Tuning a nanobody against a glutaredoxin-like domain

The surface this nanobody covers is a patch of beta sheet rich in isoleucine and valine, bordered by helices and loops that carry charged and polar groups. It belongs to the glutaredoxin-like domain (DUF836) of Corynebacterium kutscheri.

Target sequence: MQHIVELMVRETCGSCKRIAEQIRPVIKQYNAIFIIRDVDLDPALSSEFGDRVPVIVVDGEEFACWEVDNNELAQALL

Starting nanobody: QVQLQESGGGLVQAGGSLRLSCAASGNTSRILYTGWYRQAPGKERELVAGIDNDGDTNYADSVKGRFTISRDNAKNTVYLQMNSLKPEDTAVYYCAVLVNSRSGVLREPDYWGQGTQVTVSS

Structure prediction before any mutation:
Amino acid sequence: MQHIVELMVRETCGSCKRIAEQIRPVIKQYNAIFIIRDVDLDPALSSEFGDRVPVIVVDGEEFACWEVDNNELAQALL
Amino acid sequence: QVQLQESGGGLVQAGGSLRLSCAASGNTSRILYTGWYRQAPGKERELVAGIDNDGDTNYADSVKGRFTISRDNAKNTVYLQMNSLKPEDTAVYYCAVLVNSRSGVLREPDYWGQGTQVTVSS
Repeated sequence: MQHIVELMVRETCGSCKRIAEQIRPVIKQYNAIFIIRDVDLDPALSSEFGDRVPVIVVDGEEFACWEVDNNELAQALL
Repeated sequence: QVQLQESGGGLVQAGGSLRLSCAASGNTSRILYTGWYRQAPGKERELVAGIDNDGDTNYADSVKGRFTISRDNAKNTVYLQMNSLKPEDTAVYYCAVLVNSRSGVLREPDYWGQGTQVTVSS
């Protein structure tokens, strides 16, 4: 089963870049698709996620926000 | 609104090479990610290789070091160079894309090509 990991970000989010670089190696290791989406470019994403970026979504379900444990993420990508 | 056309499949002896092409047309500026997938008889479709708008790539472990994905933005075409082919690589290969035009979160690729058969004889 192919996993899709989305990271919801915005330009004003200082920690968003840090989280993206933190999780990218795990995503590559498990051959998942990694998509970074700027919530300010999509009204639905802004409404759902904008106050809580960075948000990590795995296969359409919110996995974590603000911080993430790479070991837990790896388990979700098995 | 995005159309994908695969080409380059065929019959090849083990150890040989093929290059697959995925030409995109339509609203291609909305593409976020292009992936090559394959499906062998009786198996689930699996991601083989993908490339995002930043040029970052990912590969299935079974193809690392043998397959290379690349993109020509001027032609809206993504390539899969397949070297050192093995009988286990025999499958229908599909290209698929994720686009940014839908609301909500992503669960699967938005558009798929029709597929191209790759057959590797021993």

Numbering runs sequentially along each chain and follows no antibody scheme. Every verdict comes from assessing a predicted interface, so structures and outcomes are computed, not measured.

At the start, the binder's CDR1 and CDR3 loops cover target I4, I33 and I35, while CDR2 meets target R24 and N31. Each candidate makes one swap in the incumbent, the best design so far.

The first candidate carries Y59T, in CDR2, where the tyrosine only grazes target N31. The swap is predicted to be strongly beneficial and is carried forward. Threonine also just grazes N31, but binder T57 gains a backbone hydrogen bond to target K28. Removing the bulky ring may let this stretch settle against the target.

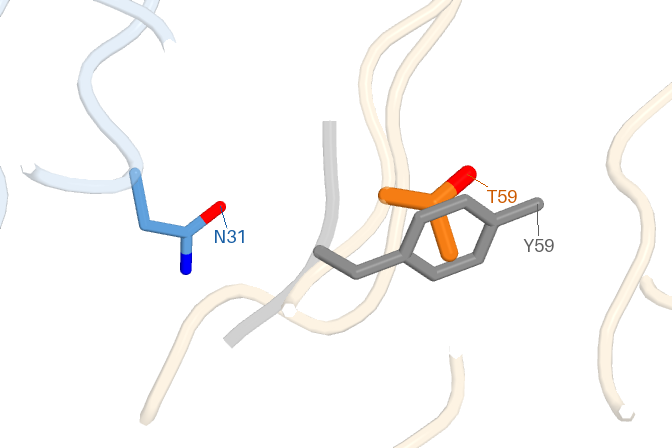
Binder swap Y59T, with the old side chain gray, the new one orange and target N31 blue. In every panel, a dashed line is a polar contact in that particular model; the text goes by what most predictions agree on, which may be fewer bonds.

V105T alters a CDR3 valine that rests against target F49, V57 and G60. The prediction is neutral, and the incumbent stays. Threonine finds no lasting contact, and the binder shifts: its D54 replaces D56 in a salt bridge to target R24, its V99 gains a backbone hydrogen bond to target R37, and its L47 leaves target Q2 and N31. Gains and losses plausibly cancel.

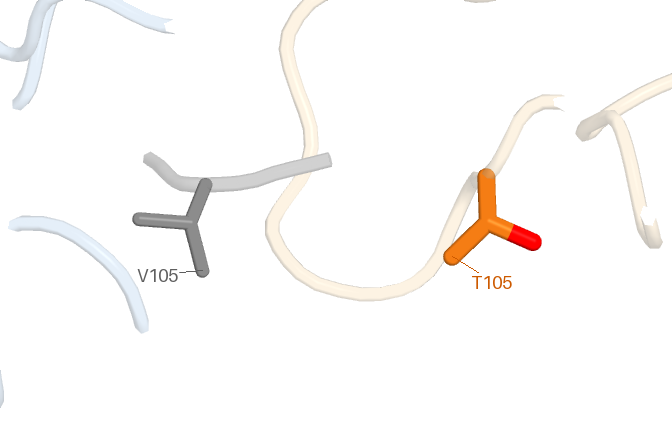
V105T, with the old binder laid onto the new pose.

In CDR2, D52S replaces an aspartate that brushes target F34. This is predicted to be beneficial, so the incumbent now holds Y59T and D52S. Serine touches F34 just as lightly, but binder D56 now packs against target R24, and binder T59 gains a backbone hydrogen bond to target N31. A smaller, uncharged residue probably lets its neighbours approach more closely.

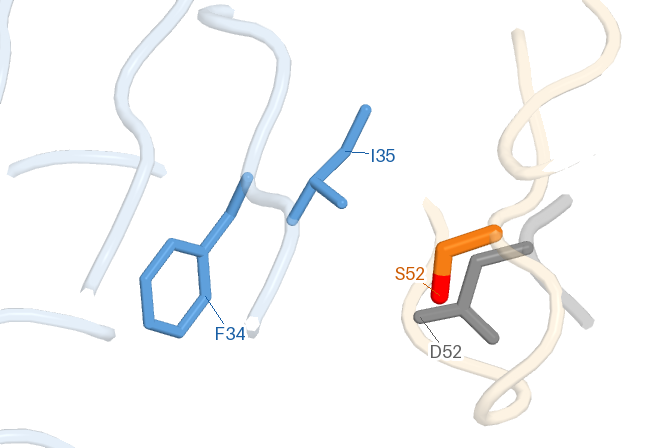
D52S beside target F34 and I35.

Binder Y33, in CDR1, lies against target I33 and I35, and the next swap is Y33L. The predicted effect is strongly deleterious. No reliable pose emerges, so there are no contacts to explain it. Leucine is hydrophobic, but its branched shape may fit this spot poorly.

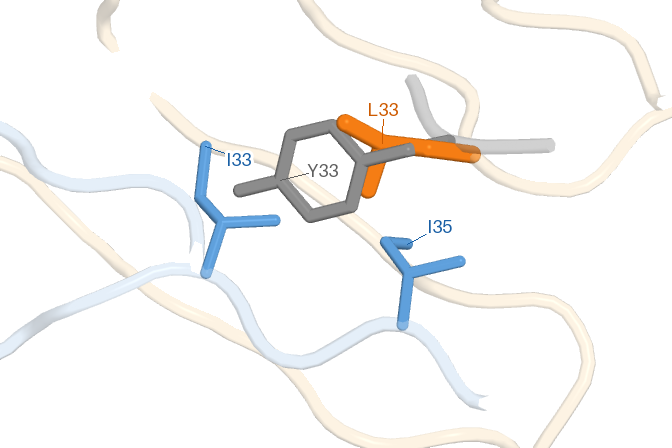
Y33L beside target I33 and I35.

T59K changes the binder threonine that has a backbone hydrogen bond to target N31. It comes out neutral in the prediction, and threonine stays. Lysine keeps the bond, which suggests that this position accepts quite different side chains once the tyrosine is gone.

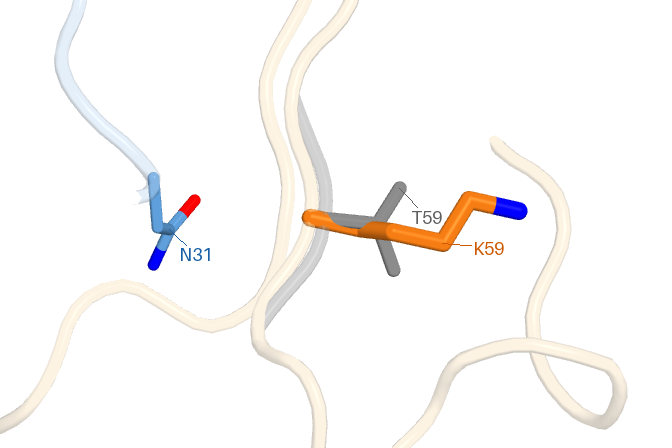
T59K near target N31.

Y33A trades the binder's ring on target I33 and I35 for a methyl group. The swap is predicted to be neutral and is not kept. Alanine still touches I35. Binder S52 gains a hydrogen bond to the backbone of target F34, and binder N58 reaches target I33, although binder L106 leaves I35. The new CDR2 contacts may compensate for the missing ring.

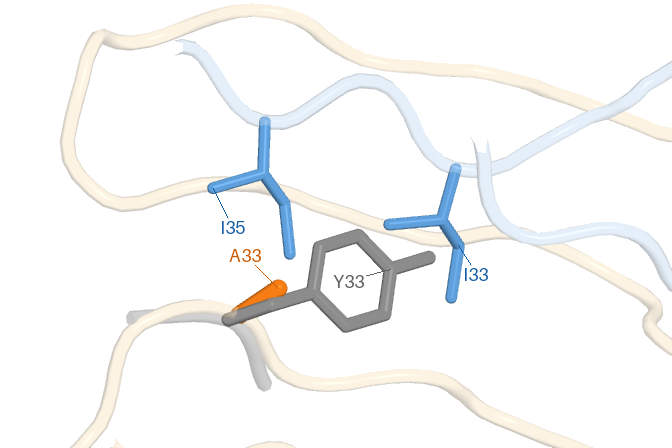
Y33A with target I33 and I35.

In CDR3, L106 packs against target E6 and I35 and has a backbone hydrogen bond to E6. Its swap L106R is predicted to be deleterious. Arginine might have paired with the glutamate, yet it settles on no partner, and binder L47 and N58 lose their hydrogen bonds to target N31. Leucine's packing seems more useful here than a complementary charge.

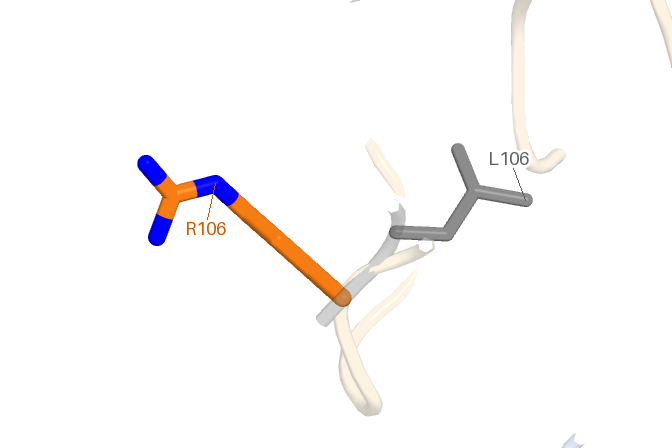
L106R, with the old binder superimposed on the new pose.

D56I replaces the CDR2 aspartate that lies against target R24 and forms a salt bridge with it. The computed outcome is strongly deleterious. Isoleucine contacts target R24 and F34, and binder D54 takes up a bridge to R24, but backbone hydrogen bonds to target K28 and N31 disappear. A bridge from position 56 may help hold this edge in register.

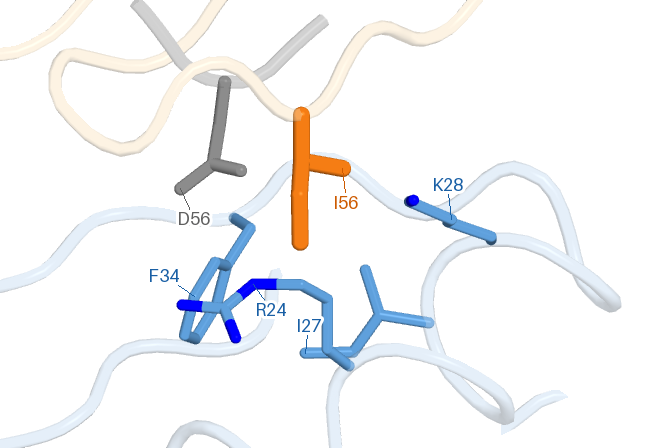
D56I among target R24, I27, K28 and F34.

The next candidate, N100Y, changes a CDR3 asparagine that hydrogen-bonds to target R37. It is predicted to be deleterious. Tyrosine loses the bond and merely skims target R37, L41 and D42. The large ring probably finds no good seat on this partly charged rim.

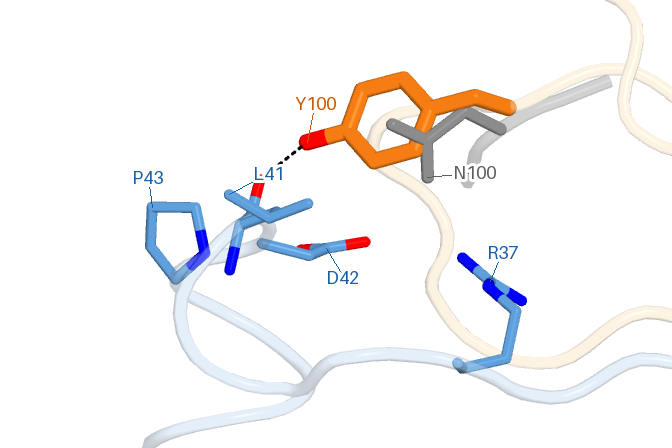
N100Y near target R37, L41, D42 and P43.

Y33V puts valine in place of the binder tyrosine covering target I33 and I35. A strongly deleterious effect is predicted. Valine reaches both isoleucines, but binder L98 loses them, and binder L47 loses its bond to target N31. Since alanine is tolerated while leucine and valine are not, branching looks a likelier problem than lost size.

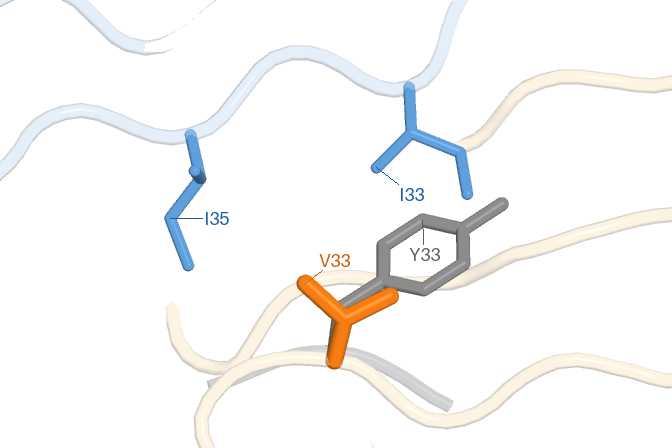
Y33V against target I33 and I35.

Next door in CDR1, L32T exchanges a leucine that leans on target I35 and R37. The swap is predicted to be strongly deleterious. Threonine scarcely reaches either residue, binder L98 leaves target I4, and binder L47 and N58 lose their bonds to target N31. The shorter, more polar side chain apparently cannot cover this part of the sheet.

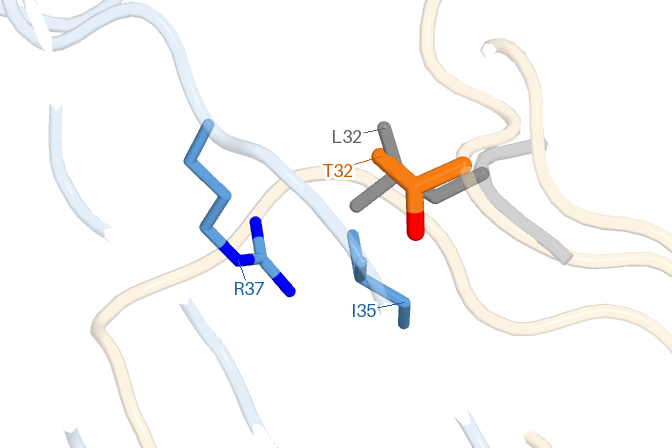
L32T beside target I35 and R37.

L106T revisits the binder leucine lying across target E6 and I35. Here the prediction is strongly deleterious. Threonine hydrogen-bonds to E6 but gives up the packing, and other contacts with target N31 and I4 are lost. As with arginine, a polar group seems a poor substitute for leucine's nonpolar surface.

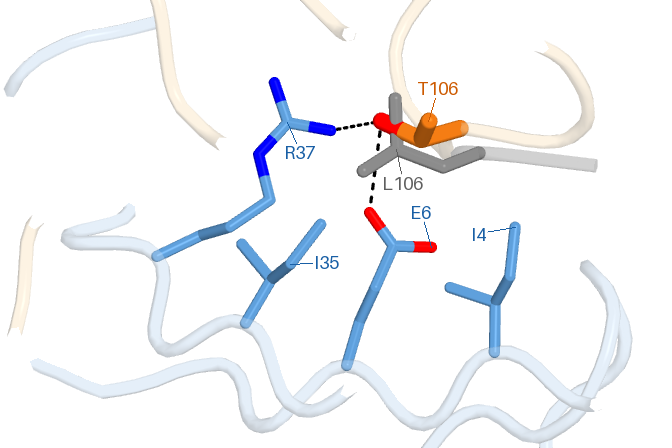
L106T with target I4, E6, I35 and R37.

Binder T57 has a backbone hydrogen bond to target K28, and T57V replaces its hydroxyl with a methyl. The predicted result is neutral, leaving the incumbent in place. Valine only brushes K28, while the bonds from binder L47 to target N31 and binder N100 to target R37 also lapse. These bonds appear dispensable when the hydrophobic packing survives.

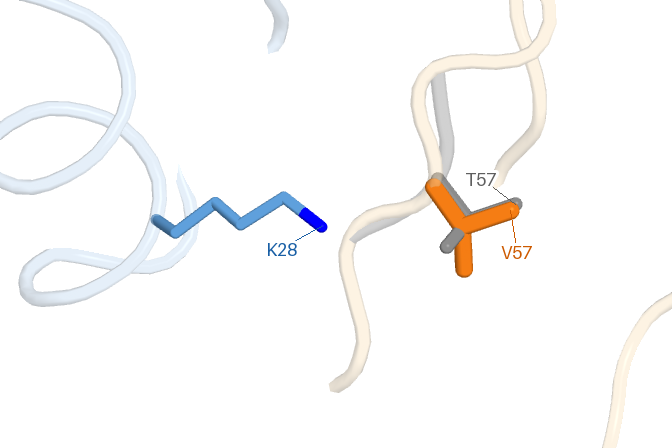
T57V next to target K28.

Y33F removes the hydroxyl from the binder ring that sits on target I33 and I35. This is predicted to be neutral, and tyrosine stays. Phenylalanine keeps both contacts, though binder L98 leaves I35 and binder L47 loses its bond to target N31. The hydroxyl seems to add little.

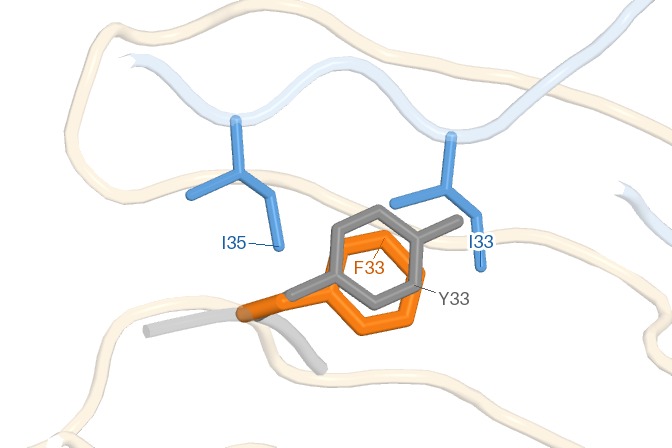
Y33F alongside target I33 and I35.

With L32F, an aromatic ring replaces the binder leucine on target I35 and R37. The modelled effect is deleterious. Phenylalanine keeps both partners, but binder L47 and N58 lose their bonds to target N31, while binder D61 gains one. The extra bulk may nudge the nanobody into a less favorable seating.

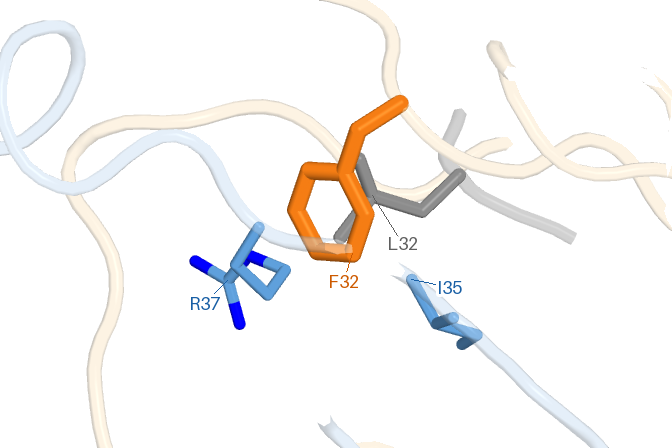
L32F with target I35 and R37.

L98T alters the CDR3 leucine that spans target I4, I33 and I35. It is predicted to be strongly deleterious. Threonine makes no consistent contact, and binder L47 loses its bond to target N31. The likely cause is that a short polar residue leaves the isoleucine cluster poorly covered.

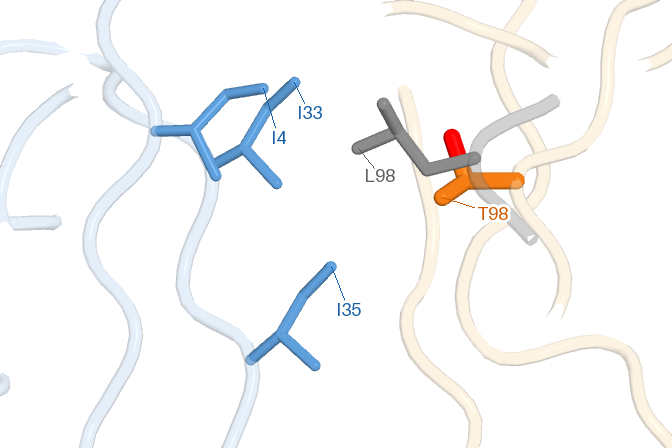
L98T facing target I4, I33 and I35.

V105I adds one carbon to the binder valine nestled against target F49, V57 and G60. The prediction is strongly deleterious. Isoleucine only skims target D59 and G60, and contacts with target I4 and N31 fall away elsewhere. Because the valine-sized threonine is tolerated, albeit in a shifted pose, the site may lack room for anything larger.

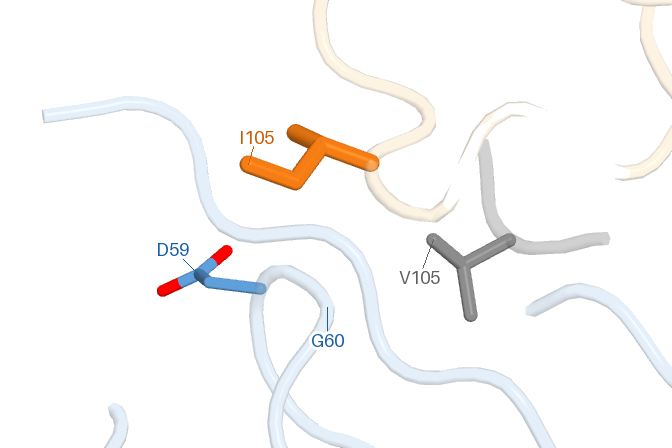
V105I near target D59 and G60, with the old binder laid onto the new pose.

R102D reverses the charge of a CDR3 residue that has no stable partner on the target. The swap is predicted to be beneficial and joins the incumbent. The aspartate lies near target D42, a like charge, and binder N100 loses its hydrogen bond to target R37. These contacts do not explain the gain.

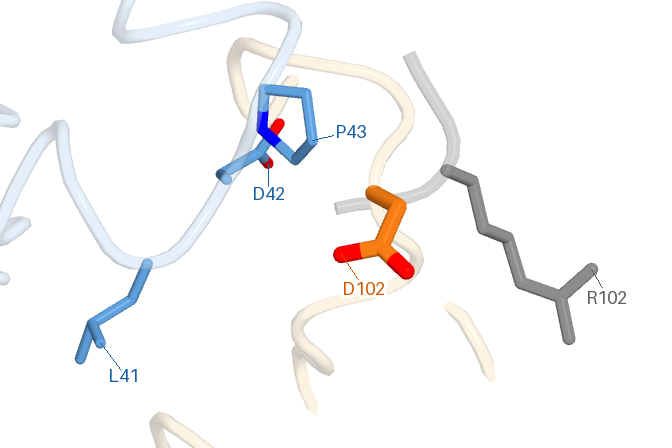
R102D near target L41, D42 and P43, with the old binder overlaid on the new pose.

The best design overall carries Y59T, D52S and R102D. Its interface is modelled with confidence, and it is predicted to be far better than the start.

Final nanobody: QVQLQESGGGLVQAGGSLRLSCAASGNTSRILYTGWYRQAPGKERELVAGISNDGDTNTADSVKGRFTISRDNAKNTVYLQMNSLKPEDTAVYYCAVLVNSDSGVLREPDYWGQGTQVTVSS

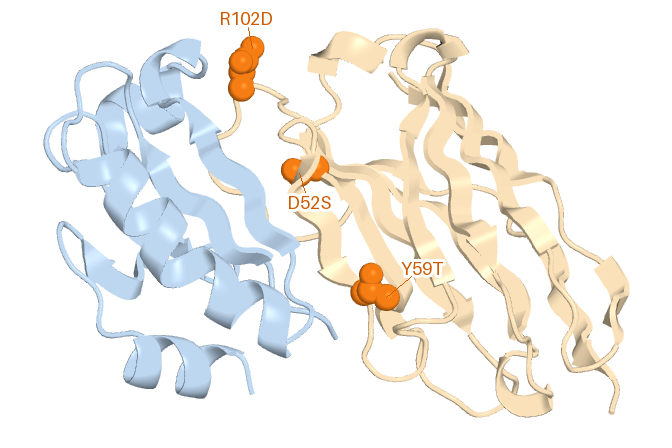
The final complex, with the target pale blue, the binder pale orange and the side chains changed by D52S, Y59T and R102D as orange spheres.

The predictions favor a binder that covers target I4, I33 and I35 with well-fitted hydrophobic side chains. That means leucine at binder positions 32, 98 and 106, avoiding threonine at all of them, phenylalanine at 32 and arginine at 106. Binder position 33 accepts tyrosine, phenylalanine or alanine, but not leucine or valine. At binder position 105, valine suits the site by target F49 and V57, whereas isoleucine is strongly disfavored.

Around that centre, the predictions favor aspartate at binder position 56 to pair with target R24, serine at 52, and threonine or lysine over tyrosine at 59, near target N31. In CDR3 they prefer asparagine to tyrosine at 100 and, for unclear reasons, aspartate to arginine at 102. Every predicted gain comes from a residue that originally touches the target lightly or not at all, so the favored approach is to preserve the hydrophobic centre and adjust its edges.